# Substitutions in a minibinder against a VapC family toxin

The binder covered a largely hydrophobic patch, bordered by acidic residues, on a type II toxin-antitoxin system VapC family toxin from Haliscomenobacter sp. Helices, strands and loops all contributed to this surface.

Target sequence: MSGRRLLLDSNIIIYVAKKQLDPGGFIQPEDELFISDISYMETLGYPFSDENEKRETTAILDVLFRFSIEESIVQKVVEIKQQRRIKLPDAIIAATAIVRNCAIVTRNVSDFQNFAGLVVINPM

Starting binder, 65 residues: MNPEVEEARAQVEEARALYEEPRAAARGGSPSARSMVLFLRIIWKTHIRNLREAKREARREAARQ

Predicted complex (target, then binder):
Amino acid sequence: MSGRRLLLDSNIIIYVAKKQLDPGGFIQPEDELFISDISYMETLGYPFSDENEKRETTAILDVLFRFSIEESIVQKVVEIKQQRRIKLPDAIIAATAIVRNCAIVTRNVSDFQNFAGLVVINPM
Amino acid sequence: MNPEVEEARAQVEEARALYEEPRAAARGGSPSARSMVLFLRIIWKTHIRNLREAKREARREAARQ
Repeated sequence: MSGRRLLLDSNIIIYVAKKQLDPGGFIQPEDELFISDISYMETLGYPFSDENEKRETTAILDVLFRFSIEESIVQKVVEIKQQRRIKLPDAIIAATAIVRNCAIVTRNVSDFQNFAGLVVINPM
Repeated sequence: MNPEVEEARAQVEEARALYEEPRAAARGGSPSARSMVLFLRIIWKTHIRNLREAKREARREAARQ
């Protein structure tokens, strides 16, 4: 099977670090894994109560391939917000996925369902 | 020396180090540990693919000069 380009949202990283989501259940060896700037910020801002979970999350974030919010993504965010009511963080995630040709991996599929051509995966 | 290639190379090495850490290797016997090793390996492979693309772009730049 051909590899997929997977953009992971913050909750997915947190759940993997907390052992609440088995990454082997949704990834394949040929996949590519990415995180957006906004999801990176949301994950680091999570109020972990367990220091081991925080350390594991930080270690994963430090090595994930991260997409910066570049001008093409900024322009796509503006386009999206002109066309629909959507919270800014979700618009950034959608714009990043569209511009960088990724499927979004998230539990919040309904936030992204109405984007033509955007693949959304709930791994849980 | 191409700065984009060198940054991509550094990112490959950082991801490799986490994948090869004793903590990740020591966990390789359980299903959850094997899944984590797979996850980290795929992260590392993502950077390898990015390094390959950075090298291709550097060659295209050089050819245009």

All structures and outcomes were computational predictions for the binding interface, not measurements.

The binder's second helix made most of the starting contacts. Each design was compared with its parent, the best sequence up to that point. Residues belong to the binder unless assigned to the target.

## Glutamate 14 to alanine, histidine 47 to phenylalanine

The predicted outcome, relative to the parent, was a large loss of binding. Phe47 packed against target Val63, Leu64 and Phe65 but could not keep histidine's hydrogen bond to the Val63 backbone. Ala14, like the glutamate before it, only grazed the target.

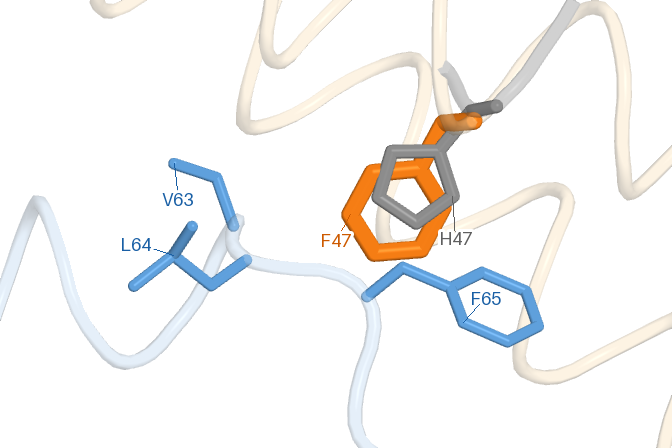
Histidine 47 to phenylalanine beside target Val63, Leu64 and Phe65, with old side chains gray, new ones orange and target residues blue. In every panel, a dashed line is a polar contact in that particular model; some don't hold up in repeat predictions, and the text doesn't count them.

## Arginine 23 to tyrosine, histidine 47 to tryptophan

These substitutions rendered the binder far less potent in the prediction. Position 23 made no lasting contact. Trp47 kept the backbone hydrogen bond and reached target Leu64, but Leu18 lost target Val63, suggesting that a large ring unsettled the neighboring packing.

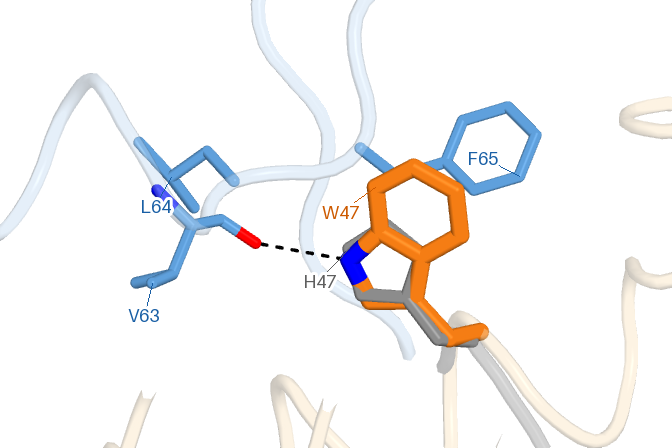
Histidine 47 to tryptophan beside target Val63, Leu64 and Phe65.

## Isoleucine 42 to valine, isoleucine 43 to glutamine

This design was predicted to underperform the parent by a wide margin. Both second-helix positions kept their partners, though Leu18 lost target Ala59. Valine offered less nonpolar surface, and glutamine put an amide against target Leu33, Val63 and Leu64; either could have been costly.

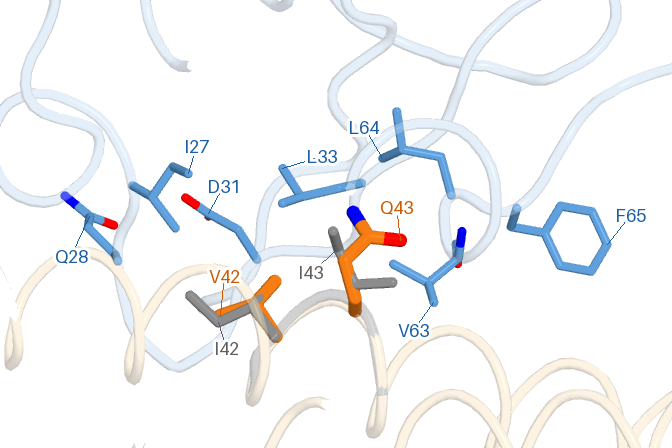
Isoleucine 42 to valine and isoleucine 43 to glutamine near target Ile27, Leu33, Val63 and Leu64.

## Alanine 15 to asparagine, serine 35 to proline

The pair gave a much worse predicted binder. Asn15 packed more closely on target Val63, but Pro35, near the start of the second helix, lacked serine's hydrogen bond to target Asp22. Leu38 also lost target Ile27, consistent with a shifted helix.

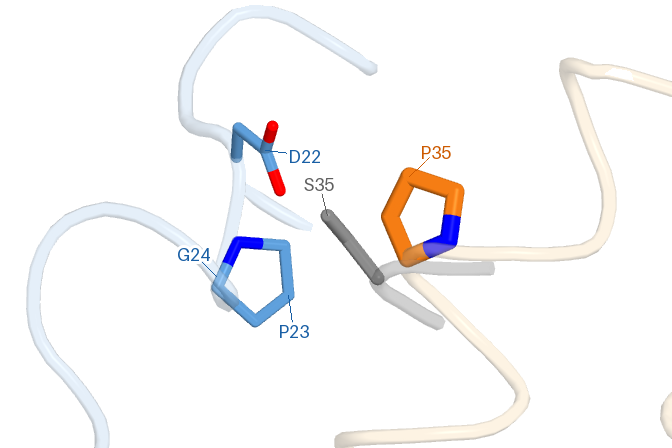
Serine 35 to proline beside target Asp22, Pro23 and Gly24.

## Phenylalanine 39 to tyrosine, threonine 46 to valine

The computed result was a large loss, and the binder could not be placed reliably. In the parent, Phe39 filled a hydrophobic pocket and Thr46 hydrogen-bonded to the target's Leu33 backbone. Valine lacks the hydroxyl for that bond, but the two effects were not separated.

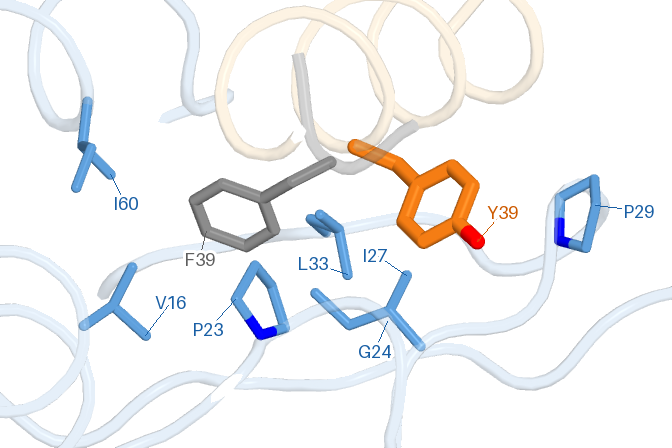
Phenylalanine 39 to tyrosine among target Val16, Pro23, Ile27, Leu33 and Ile60.

## Arginine 27 to methionine, serine 35 to alanine

These changes made the modelled binder less potent. Loop position 27 stayed off the interface. Ala35 kept target Pro23 but lost the hydrogen bond to target Asp22, and Arg49 lost its salt bridge to target Glu30. The serine hydroxyl plausibly helped seat the helix.

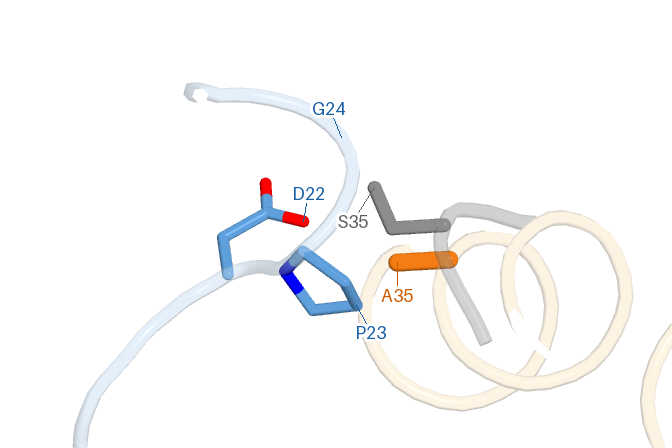
Serine 35 to alanine beside target Asp22, Pro23 and Gly24.

## Glutamate 14 to methionine, histidine 47 to glutamine

This design outperformed the parent in predicted binding and replaced it. Met14 packed against target Asp62, where glutamate had brought a like charge. Gln47 preserved the hydrogen bond to the target's Val63 backbone and the contact with Phe65, without a bulky ring. Met36 also reached target Val16, and Arg49 formed a salt bridge with target Glu32. Neither substitution could be credited alone.

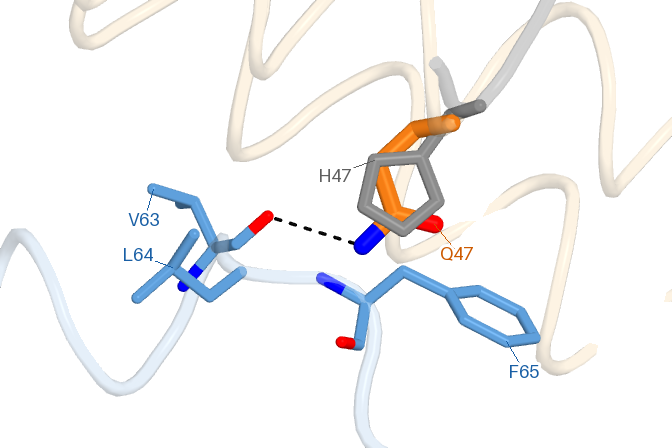
Histidine 47 to glutamine beside target Val63, Leu64 and Phe65.

## Serine 35 to arginine, phenylalanine 39 to methionine

The result was a worse predicted binder. Arg35 touched target Asp22 without a hydrogen bond or salt bridge. Met39 lost target Leu8 and Ile60, probably filling the pocket less completely than an aromatic ring.

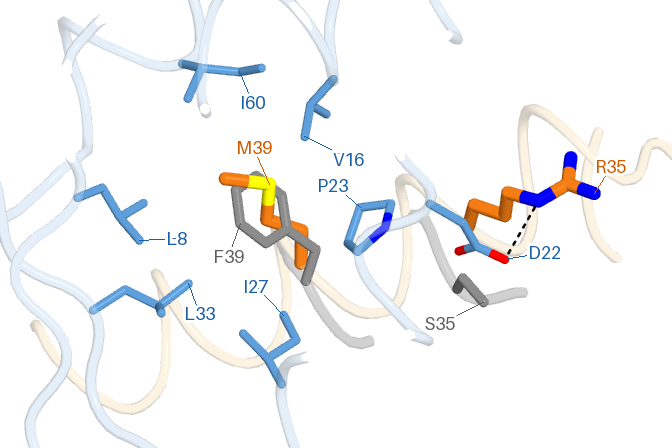
Serine 35 to arginine and phenylalanine 39 to methionine near target Leu8, Asp22, Leu33 and Ile60.

## Glutamate 6 to valine, isoleucine 43 to alanine

Against the parent, the predicted outcome was a loss. Position 6 lay away from the target. Ala43 scarcely reached target Leu33, Val63 and Leu64, which isoleucine had covered, suggesting that this site needed nonpolar bulk.

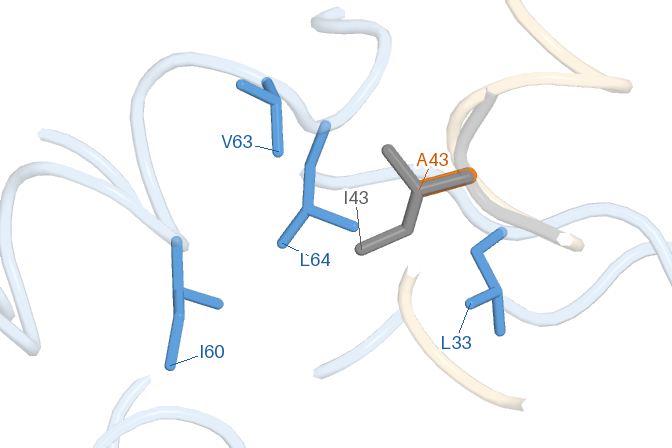
Isoleucine 43 to alanine beside target Leu33, Val63 and Leu64.

## Proline 22 to lysine, alanine 54 to valine

These substitutions rendered the binder more potent in the prediction, and both were carried forward. Lys22, in the first helix, formed a salt bridge with target Glu56 where proline had made no steady contact. Position 54 remained off the interface, making lysine the likelier contributor.

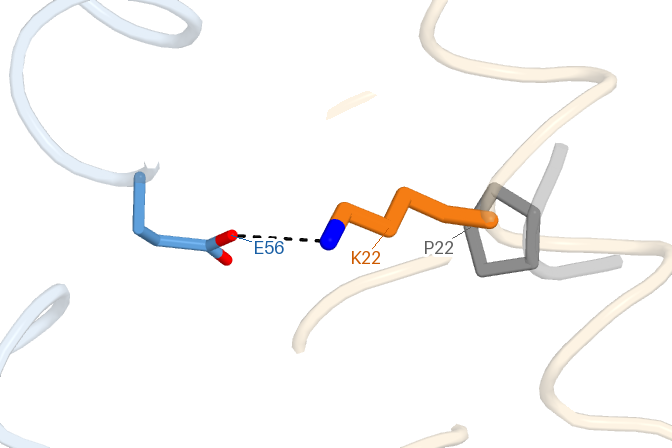
Proline 22 to lysine beside target Glu56.

## Alanine 33 to methionine, leucine 38 to glutamate

This design roughly matched the parent in predicted binding and was not kept. Position 33 made no steady contact, and Glu38 packed on target Ile27 as leucine had, presumably through its methylene groups.

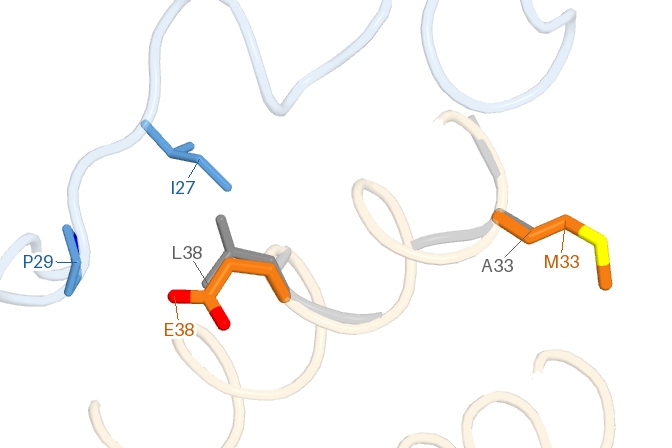
Alanine 33 to methionine and leucine 38 to glutamate, with target Ile27 and Pro29.

## Arginine 23 to lysine, leucine 38 to glutamate

The pair gave essentially no change in predicted binding, and the parent stood. Position 23 remained positive and off the interface. Glu38 again retained target Ile27, suggesting that this contact tolerated a charge.

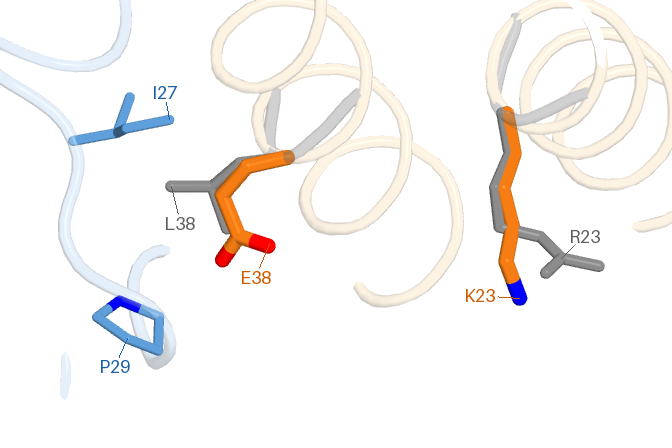
Arginine 23 to lysine and leucine 38 to glutamate, with target Ile27 and Pro29.

## Lysine 22 to proline, arginine 23 to lysine

The computed outcome was a loss relative to the parent. Restoring proline removed the salt bridge to target Glu56. Because Lys23 made no steady contact and had just been tolerated, position 22 was the probable cause.

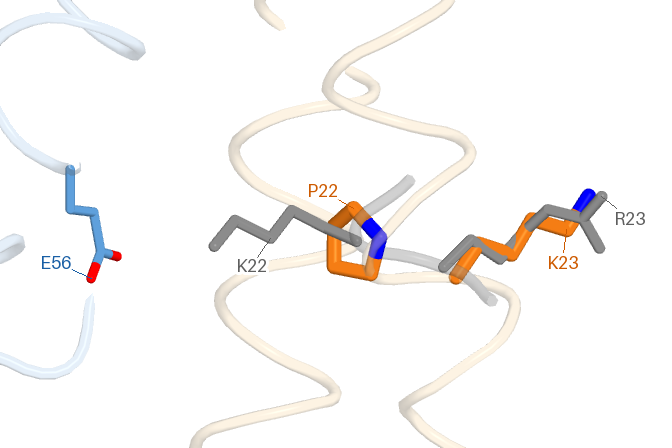
Lysine 22 to proline and arginine 23 to lysine, with target Glu56.

## Arginine 27 to valine, tryptophan 44 to tyrosine

These changes left the modelled binder neither more nor less potent and were dropped. Neither the loop residue nor the second-helix aromatic engaged the target steadily, before or after.

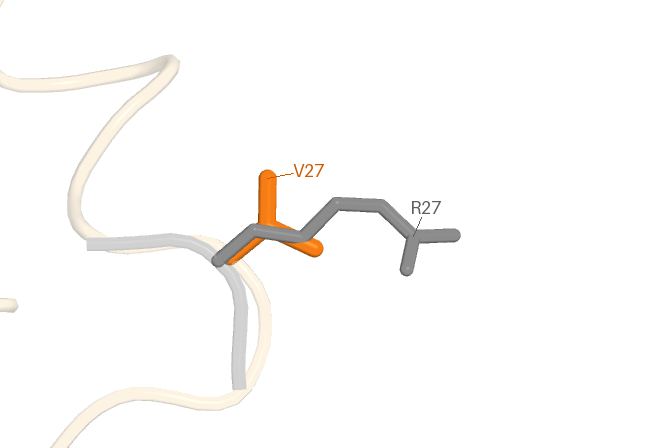
Arginine 27 to valine, with no target residue close enough to draw.

## Tyrosine 19 to phenylalanine, arginine 27 to valine

This design was predicted to stand about level with the parent, which was retained. The hydroxyl removed from the first helix had no steady target partner, nor did position 27.

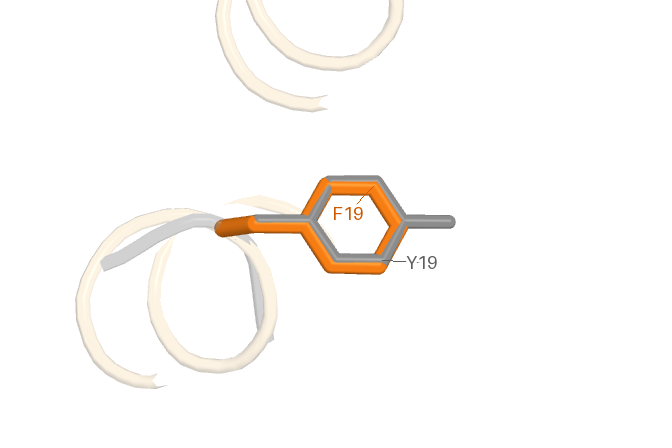
Tyrosine 19 to phenylalanine, with no target residue close enough to draw.

## Leucine 18 to tyrosine, arginine 49 to tyrosine

The pair gave no clear change in predicted binding and was not adopted. Tyr18 added target Ile60 to leucine's contacts with Ala59 and Val63. Tyr49 gave up arginine's salt bridge to target Glu32 and hydrogen bond to the target's Asp31 backbone. The effects may have cancelled.

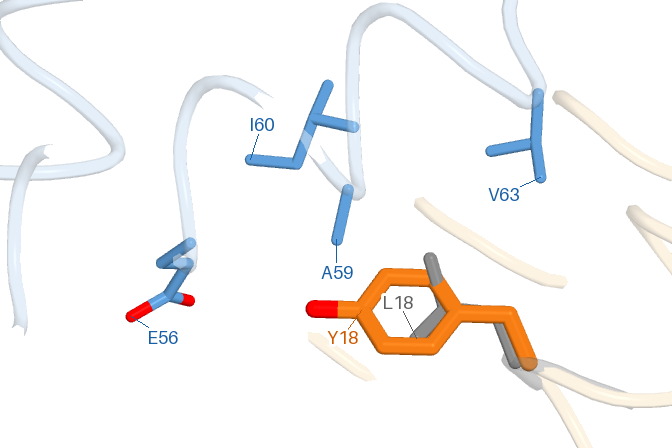
Leucine 18 to tyrosine beside target Ala59, Ile60 and Val63.

## Leucine 38 to glycine, phenylalanine 39 to tyrosine

The predicted outcome was about even, leaving the parent in place. Gly38 lost target Ile27, and Tyr39 kept its pocket contacts except target Leu8. Ser35 gained a hydrogen bond to the target's Gly24 backbone, while the Lys22 salt bridge disappeared. The contacts did not readily explain the tie. Tolerance of Tyr39 here pointed to Val46 in the earlier loss, although the parents differed.

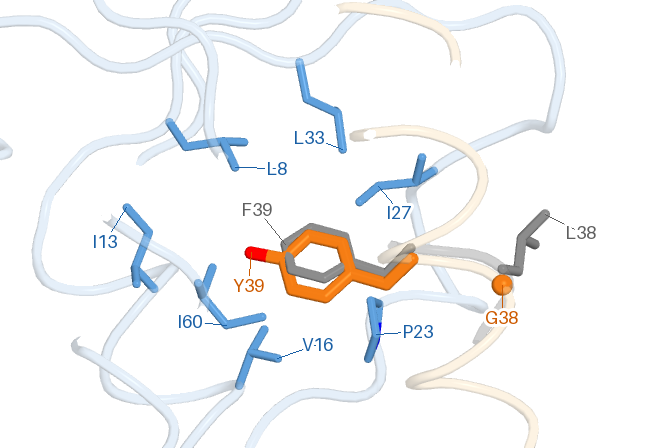
Leucine 38 to glycine and phenylalanine 39 to tyrosine near target Leu8, Val16, Ile27 and Leu33.

## Alanine 15 to tyrosine, serine 35 to methionine

These substitutions rendered the predicted binder far less potent, with no dependable bound arrangement. Tyrosine may have been too large where alanine met target Val63, and methionine could not reproduce serine's hydrogen bond to target Asp22.

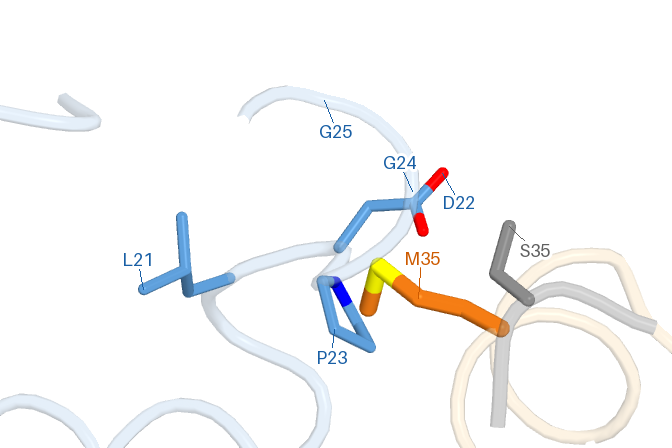
Serine 35 to methionine, laid onto the parent's pose, near target Asp22, Pro23 and Gly24.

## The final binder and the target's preferences

The best design combined glutamate 14 to methionine, proline 22 to lysine, histidine 47 to glutamine and alanine 54 to valine. Its predicted binding was far better than the starting binder's, with a confidently modelled interface.

Final sequence: MNPEVEEARAQVEMARALYEEKRAAARGGSPSARSMVLFLRIIWKTQIRNLREVKREARREAARQ

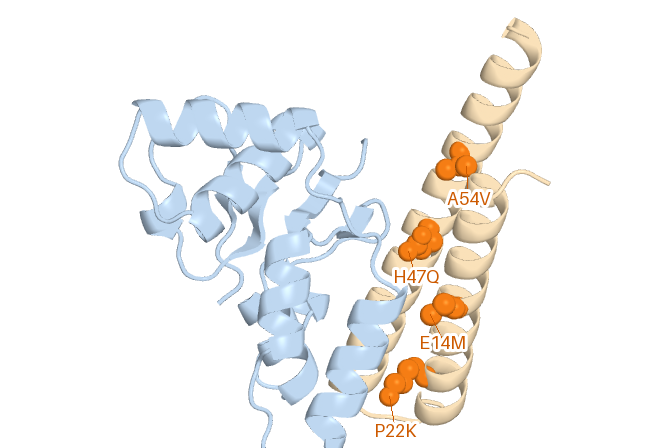
The final complex, with the target pale blue, the binder pale orange and side chains that differ from the start as orange spheres.

The predictions favored a hydrophobic center on the second helix: an aromatic ring at 39 in the pocket around target Val16, Ile27 and Leu33, and isoleucines at 42 and 43. Around it they favored compact hydrogen-bonding side chains, with Ser35 meeting target Asp22, and Thr46 and Gln47 meeting the target backbone. On the first helix, they favored Met14 against target Asp62, a small Ala15, and Lys22 opposite target Glu56. Position 38 was permissive.

The changes to avoid, inferred from paired substitutions, were replacing Ser35, removing the hydroxyl at 46, putting phenylalanine or tryptophan at 47, and making position 43 small or polar.